# Fitting a helical minibinder to a putative 3-methyladenine DNA glycosylase

A binder at this site must cover exposed aromatic and aliphatic side chains that lie among lysines and arginines. Nonpolar surface is best shielded from water, while charged groups need either water or a partner, and a small helical protein has to meet both demands at close quarters. The target is a putative 3-methyladenine DNA glycosylase from Gammaproteobacteria, possibly a single domain of it.

Target sequence: MRNLKSKLQYEFFLRPSEVVAPDLLNTTLIIGDNRCEIIEVEAYGGSNDPASHAFNGPTPRSQIMFDTVGTIYIYQIYGMHFCFNVVAHQENQPGAVFIRAVQCRQNGYINGPGKFCKAWSIDKSMNGISLVQSNSHYFIQNHTINEYITTSRIGIKKGKDLLWRFKRKD

Starting binder, 75 residues: MSTKELMEKALEILEFIAKNKLSKEHLMNAQDLIKVVEEAKEAKDPELKRYLRDMAELSIEHLEKVIKKFKEKNQ

The two are predicted to dock like this:
Amino acid sequence: MRNLKSKLQYEFFLRPSEVVAPDLLNTTLIIGDNRCEIIEVEAYGGSNDPASHAFNGPTPRSQIMFDTVGTIYIYQIYGMHFCFNVVAHQENQPGAVFIRAVQCRQNGYINGPGKFCKAWSIDKSMNGISLVQSNSHYFIQNHTINEYITTSRIGIKKGKDLLWRFKRKD
Amino acid sequence: MSTKELMEKALEILEFIAKNKLSKEHLMNAQDLIKVVEEAKEAKDPELKRYLRDMAELSIEHLEKVIKKFKEKNQ
């Protein structure tokens, strides 16, 4: 049953976030007993991206974007809402991929990052969990998609010229 | 829910939490709910507006449960 070639490894995430992000489309995210296909994502960078938490260097919240690769990065916005990210970057730049929409067998299409986190009971306790460690119940199964829609990111004030939002067609 | 209806509910929630001195965390969540609804009202991008309204609705759902639990505890 296990096909280890289908699991995304450390080296997959050791690339710029804007390169990793579209490659995550249509892959299967596994979190314990839950699985979904990734439908829409946004990339966030470092000093080259004024919309990123990492723009001005590391803070306690953003340190994970610098220190790790292939890890789950969860942060809280507007008090009670969570955002699910995967850390991806080359060693000389921080970065993360933000998951905005997913397609789940059990939950159907979930269009919204807050809705996704609520549906799967995602909270800060998942922050820092590796997606690339052996024996983990947290990983991503590969599937390549060559066609996708590229646009500006939602809800940012600066960096709108970076077209780092990627969405599966259909 | 319209942004007008969301604001009405958000203000009722904030008033209840403040008057009854629920936790500081609940008060901050209610204040953030107001911010989300204000941003939803001002948003021109339909996708951003939907995202913000969805967040507001989720916050309202949660805080209404908090208030209901508080009322049951104080009967």
């Amino acid at each position: 049953m296990r096909n280890l070639k289908s699991k995304l490894q450390y080296e997959f995430f050791l690339r710029p976030s804007e390169v990793v992000a579209p490659d995550l489309l249509n892959t299967t995210l596994i979190i314990g007993d839950n699985r979904c296909e990734i439908i829409e994502v946004e990339a966030y960078g470092g000093s080259n991206d004024p919309a990123s938490h990492a723009f001005n260097g590391p803070t306690p919240r953003s340190q994970i974007m610098f220190d790790t690769v292939g890890t789950i990065y969860i942060y809280q916005i507007y008090g009670m809402h969570f955002c699910f990210n995967v850390v991806a970057h080359q060693e000389n730049q921080p970065g993360a991929v933000f998951i905005r929409a997913v397609q789940c067998r059990q939950n159907g299409y979930i269009n919204g990052p807050g809705k996704f986190c609520k549906a799967w009971s995602i909270d800060k306790s998942m922050n820092g969990i590796s997606l690339v460690q052996s024996n983990s119940h947290y990983f991503i199964q590969n599937h390549t998609i060559n066609e996708y829609i590229t646009t500006s990111r939602i809800g940012i004030k600066k960096g709108k010229d970076l077209l780092w939002r990627f969405k599966r067609k259909d | 829910m319209s942004t007008k209806e969301l604001m009405e509910k958000a203000l009722e929630i904030l008033e209840f939490i403040a008057k009854n001195k629920l936790s500081k965390e609940h008060l901050m969540n209610a204040q953030d709910l107001i911010k989300v609804v204000e941003e939803a009202k001002e948003a021109k991008d339909p996708e951003l507006k939907r995202y913000l309204r969805d967040m507001a609705e989720l916050s309202i759902e949660h805080l209404e449960k908090v208030i209901k639990k508080f009322k049951e505890k104080n009967q």

All structures and outcomes here come from a structural model, so they are plausible predictions that no experiment has verified.

The binder meets the target with its second and third helices. On helix 2, Asn29 touches the target's Met80, while Asp32, Val36 and Glu39 gather around its Tyr78. Helix 3 runs from the target's Ile154 and Arg165, past Pro113, Lys115 and His81, to Lys118 and Met80. Each round edits the best design so far, called the reference, and is compared with it.

## Round 1: E47D/R50P

The interaction between the target and the E47D/R50P variant is predicted to suffer. Both positions lie in the binder's helix 3. The shorter Asp47 keeps the salt bridge that Glu47 makes with the target's Arg165, and also touches Ile154. Arg50 donates a hydrogen bond to the backbone of the target's Asn111, though it sits near the like-charged Lys115, whereas Pro50 makes no lasting contact.

Proline lacks the amide hydrogen that a helix needs, so it is the likelier culprit, but the paired edits cannot be separated. The starting design remains the reference.

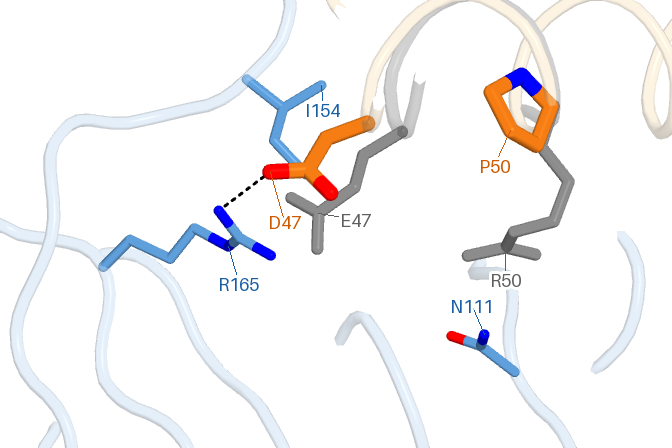
E47D/R50P near the target's Asn111, Ile154 and Arg165, with old side chains in gray, new ones in orange and target residues in blue. Only one of the repeated predictions is pictured each time, with dashes for its possible hydrogen bonds; the text goes by what most predictions agree on, which may be fewer bonds.

## Round 2: E39F/H62M

The E39F/H62M variant, modelled in complex with the target, is seemingly a stronger binder. On helix 2, Phe39 gives up the glutamate's hydrogen bond to the target's Tyr78 but still rests against it. On helix 3, Met62 keeps the histidine's contact with the target's Met80 and also reaches Lys118. Elsewhere, the binder's Glu61 loses its salt bridge to Lys118, and its Leu58 leaves Lys115.

Better nonpolar coverage may outweigh the lost polar bonds, since even lysine offers a hydrocarbon stem to lie against. Neither edit can take sole credit, and both enter the reference.

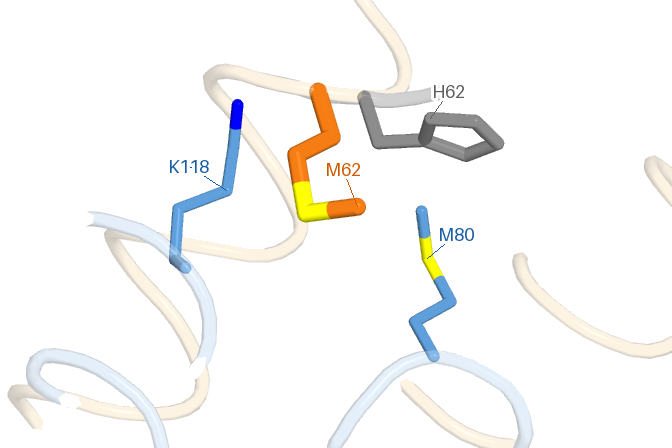
H62M beside the target's Met80 and Lys118.

## Round 3: F39M

The model says F39M leaves the interface about as strong as before. Methionine lies against the target's Tyr78 just as phenylalanine does, which suggests that this contact needs no aromatic ring on the binder's side. The reference keeps Phe39.

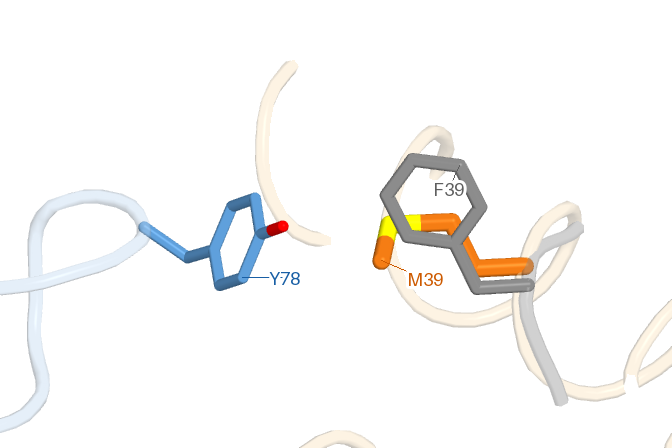
F39M next to the target's Tyr78.

## Round 4: D32E/L48M

With D32E/L48M, predicted binding deteriorates relative to the reference. Glu32 on helix 2 touches the target's Tyr78 and Gly79 but lacks the aspartate's hydrogen bond to the Gly79 backbone. Met48 on helix 3 covers the target's Ile154 and Gly155, as leucine does.

The binder's Tyr51 and Leu52 gain contact with Tyr78, while its Met55 reaches Gly114 and loses a backbone hydrogen bond to the target's His81. These mixed shifts point to no clear cause, and neither edit is kept.

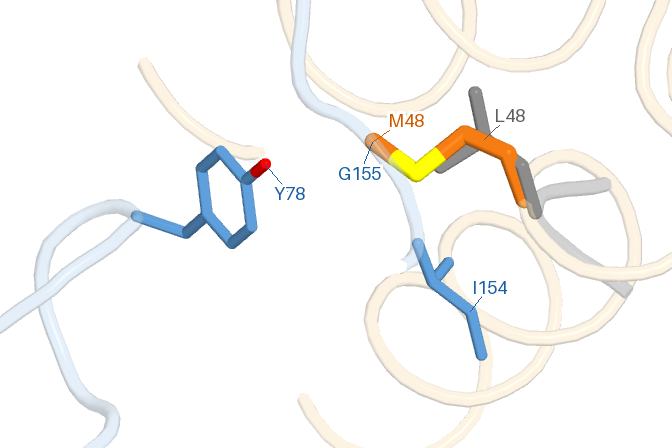
L48M with the target's Tyr78, Ile154 and Gly155.

## Round 5: E47V/Y51G

The interaction between the target and the E47V/Y51G variant is expected to suffer badly. In the reference, the binder's Glu47 both touches the target's Ile154 and pairs with Arg165, and valine preserves only the nonpolar contact. A turn along helix 3, Gly51 gives up the tyrosine's hold on the target's Pro113, although the binder's Met55 now touches that proline.

Glycine leaves a gap and tends to loosen a helix, which could compound the lost charge pair. Both edits are dropped.

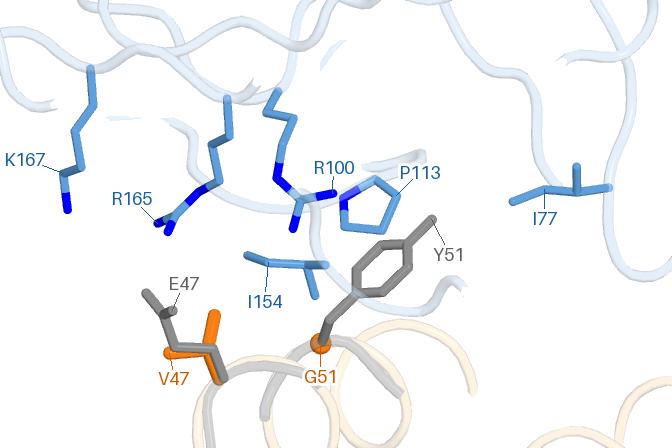
E47V/Y51G among the target's Ile77, Arg100, Pro113, Ile154, Arg165 and Lys167.

## Round 6: E47V

The E47V variant, modelled with the target, appears to be a weaker binder. Again the binder's Val47 touches the target's Ile154 but cannot pair with Arg165. With this edit isolated, the salt bridge looks valuable, though valine's poor fit to helices may also matter.

The decline is smaller than in round 5, implying that Gly51 carries a cost of its own there. Glu47 stays.

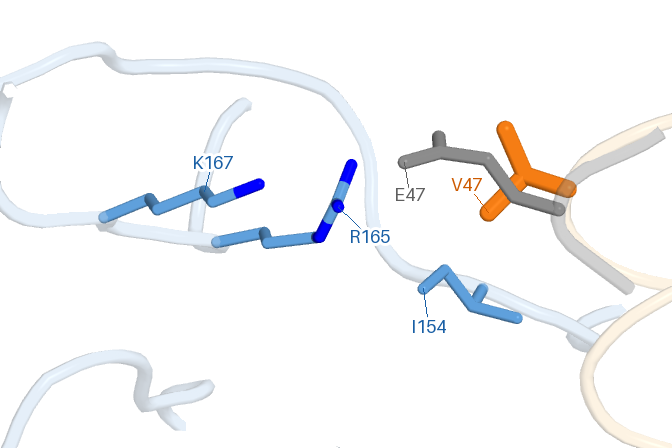
E47V facing the target's Ile154, Arg165 and Lys167.

## Round 7: L58F

The model says L58F greatly weakens the interface. Leu58, on the binder's helix 3, sits against the target's His81 and Lys118. Phenylalanine keeps these contacts and adds Gly114 and Lys115, but the binder's Asp54 loses its packing and salt bridge with Lys115, and its Met55 loses the backbone hydrogen bond to His81.

The ring seems too bulky for this spot, gaining contacts at its neighbors' expense. The reference retains leucine.

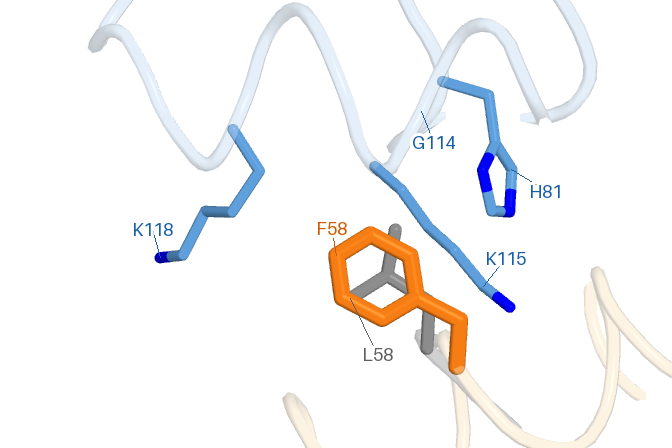
L58F amid the target's His81, Gly114, Lys115 and Lys118.

## Round 8: Y51D

Relative to the reference, Y51D improves predicted binding. The binder's tyrosine simply leans on the target's Pro113. Aspartate keeps that contact and adds a salt bridge to the target's Arg100, while the binder's Met55 also settles against Pro113.

The new charge pair is the likely benefit. Read alongside round 5, this suggests that position 51 can do without a large ring if the replacement still engages the target. Asp51 joins the reference.

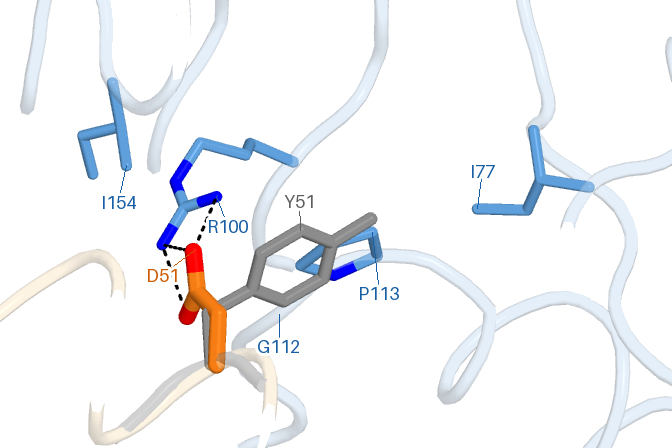
Y51D with the target's Ile77, Arg100, Gly112, Pro113 and Ile154.

## Round 9: N29K/L52I

The interaction between the target and the N29K/L52I variant suffers heavily in the prediction. Lys29 on helix 2 touches the target's Met80 as asparagine does, and Ile52 on helix 3, like leucine, only grazes Tyr78. Elsewhere, the binder's Ser59 gains contact with Met80, but its Asp32 loses both the Tyr78 contact and the hydrogen bond to Gly79.

An added positive charge near a basic target, or a beta-branched side chain within a helix, might disturb the fit, but the contacts do not settle why the decline is so large. Neither edit is kept.

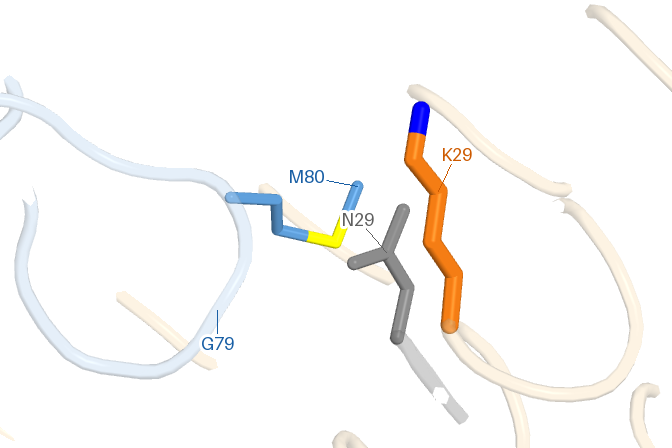
N29K beside the target's Gly79 and Met80.

## Round 10: D32I/M55E

The D32I/M55E variant, modelled with the target, is seemingly a far weaker binder. The model cannot place it with confidence, so no new contacts can be described. In the reference, the binder's Asp32 engages the target's Tyr78 and Gly79, and its Met55 nestles among Ile77, Tyr78, His81 and Pro113.

Burying a carboxylate in that largely nonpolar spot should be costly, although Ile32 may share the blame. The reference stands.

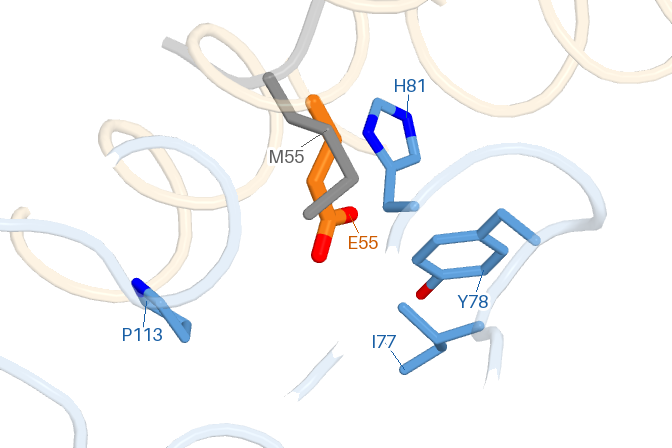
M55E with the target's Ile77, Tyr78, His81 and Pro113.

## Round 11: F39L/M62Q

According to the model, F39L/M62Q leaves the interface's strength essentially intact. The binder's Leu39 takes over the contact with the target's Tyr78. Its Gln62 spans the target's Met80 and Lys118, like methionine, and adds a hydrogen bond to the lysine.

An exposed hydrogen bond often gains little because it replaces bonds to water. Both positions seem tolerant, unless the edits offset each other, and the reference is unchanged.

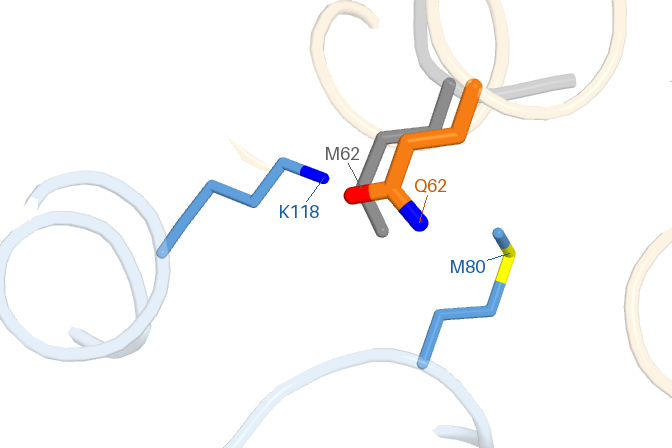
M62Q near the target's Met80 and Lys118.

## Round 12: F39M

With F39M, now in a reference that carries Asp51, predicted binding persists about unchanged. The binder's methionine again replaces phenylalanine against the target's Tyr78. This echoes round 3 and suggests that various nonpolar side chains can serve here. Phe39 remains.

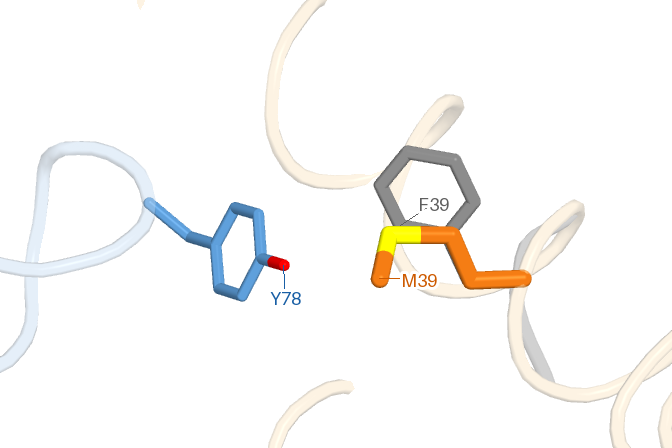
F39M against the target's Tyr78.

## Round 13: L48F

The interaction between the target and the L48F variant is predicted to be largely unaffected. The binder's Phe48 covers the target's Ile154 and Gly155 just as leucine does. Unlike position 58, this spot apparently has room for a ring but offers no reward for it, so Leu48 stays.

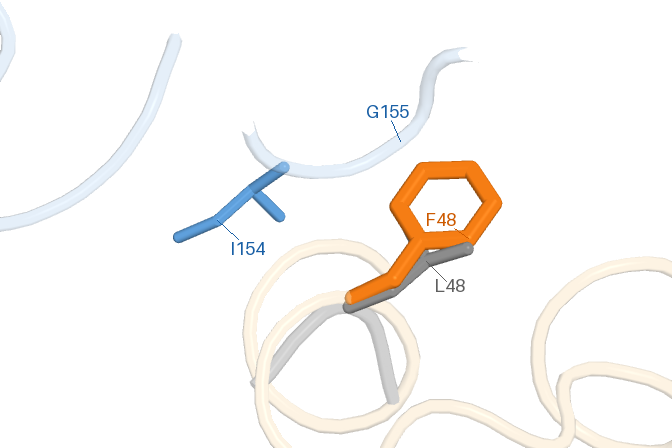
L48F over the target's Ile154 and Gly155.

## Round 14: D32M/R50K

The D32M/R50K variant, modelled in complex with the target, appears to bind more strongly. The binder's Met32 gives up the hydrogen bond to the target's Gly79 but stays against Tyr78, which the binder's Leu52 now also contacts. Arg50 has no lasting target contact in this reference, and Lys50 sits near the target's Lys115, hardly an obvious advantage.

A more complete nonpolar surround for Tyr78 is a plausible explanation, though neither edit is tested alone. The Gly79 bond seems dispensable, so its loss is unlikely to explain rounds 4 and 9 by itself. Both edits are carried forward.

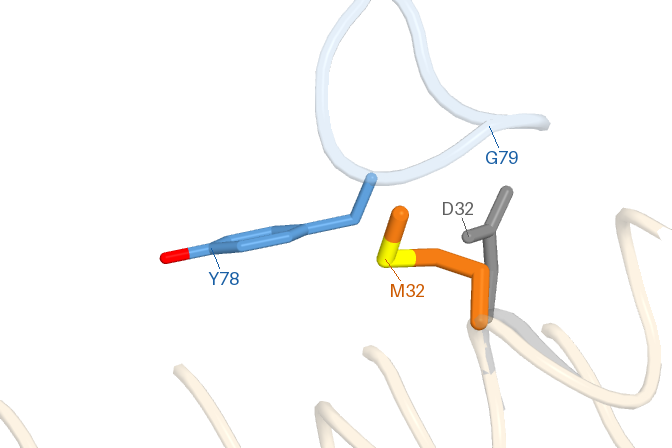
D32M beside the target's Tyr78 and Gly79.

## Round 15: E47W

Relative to the reference, predicted binding deteriorates sharply with E47W. The binder's Trp47 touches the target's Ile154 but forfeits the salt bridge to Arg165. The binder's Leu48 also leaves Ile154, and its Met55 shifts from Pro113 to Gly114. A new hydrogen bond from Lys50 to the target's Asn111 backbone and contact between Leu58 and the target's Lys115 do not compensate.

As with valine, removing the acid appears costly, and the bulky indole probably crowds its neighbors too. Glu47 is retained.

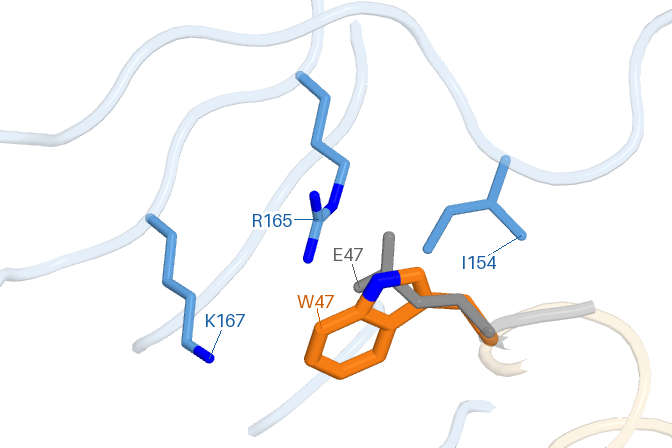
E47W near the target's Ile154, Arg165 and Lys167.

## The final design

The best design is the reference from round 14, which carries D32M/E39F/R50K/Y51D/H62M. It is predicted to bind far better than the starting design, with a confidently modelled interface.

Final binder: MSTKELMEKALEILEFIAKNKLSKEHLMNAQMLIKVVEFAKEAKDPELKKDLRDMAELSIEMLEKVIKKFKEKNQ

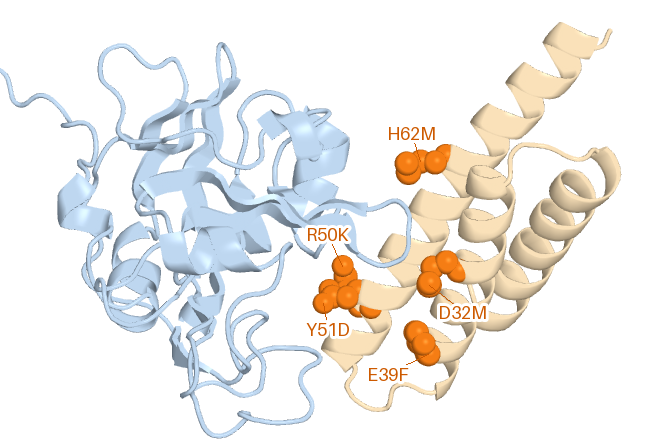
The whole final complex, with the target in pale blue, the binder in pale orange and side chains that differ from the start as orange spheres.

## What this target wants from a binder

The predictions favor a nonpolar center with acids placed opposite the target's basic residues. On the binder's helix 3, Glu47 pairs with Arg165, Asp51 with Arg100 and Asp54 with Lys115. Single edits support the acids at 47 and 51, while the case for Asp54 is indirect.

At the center, the model favors the binder's Met55 among the target's Ile77, Tyr78, His81 and Pro113, with a compact Leu58 alongside. The binder's Met32, Val36, Phe39 and Leu52 surround Tyr78, and its Asn29, Met62 and Leu63 cover Met80. There is latitude at position 39 for phenylalanine, methionine or probably leucine, at 48 for leucine or phenylalanine, and probably at 62 for methionine or glutamine.

The predictions disfavor a nonpolar side chain at binder position 47 and a bulky ring at 58. Less certainly, since these edits come in pairs, they argue against proline at 50, glycine at 51, a charge at 55, and the combinations D32E/L48M and N29K/L52I. Added contacts seem worthwhile only when the existing charge pairs and central packing are not disrupted more than they are repaid.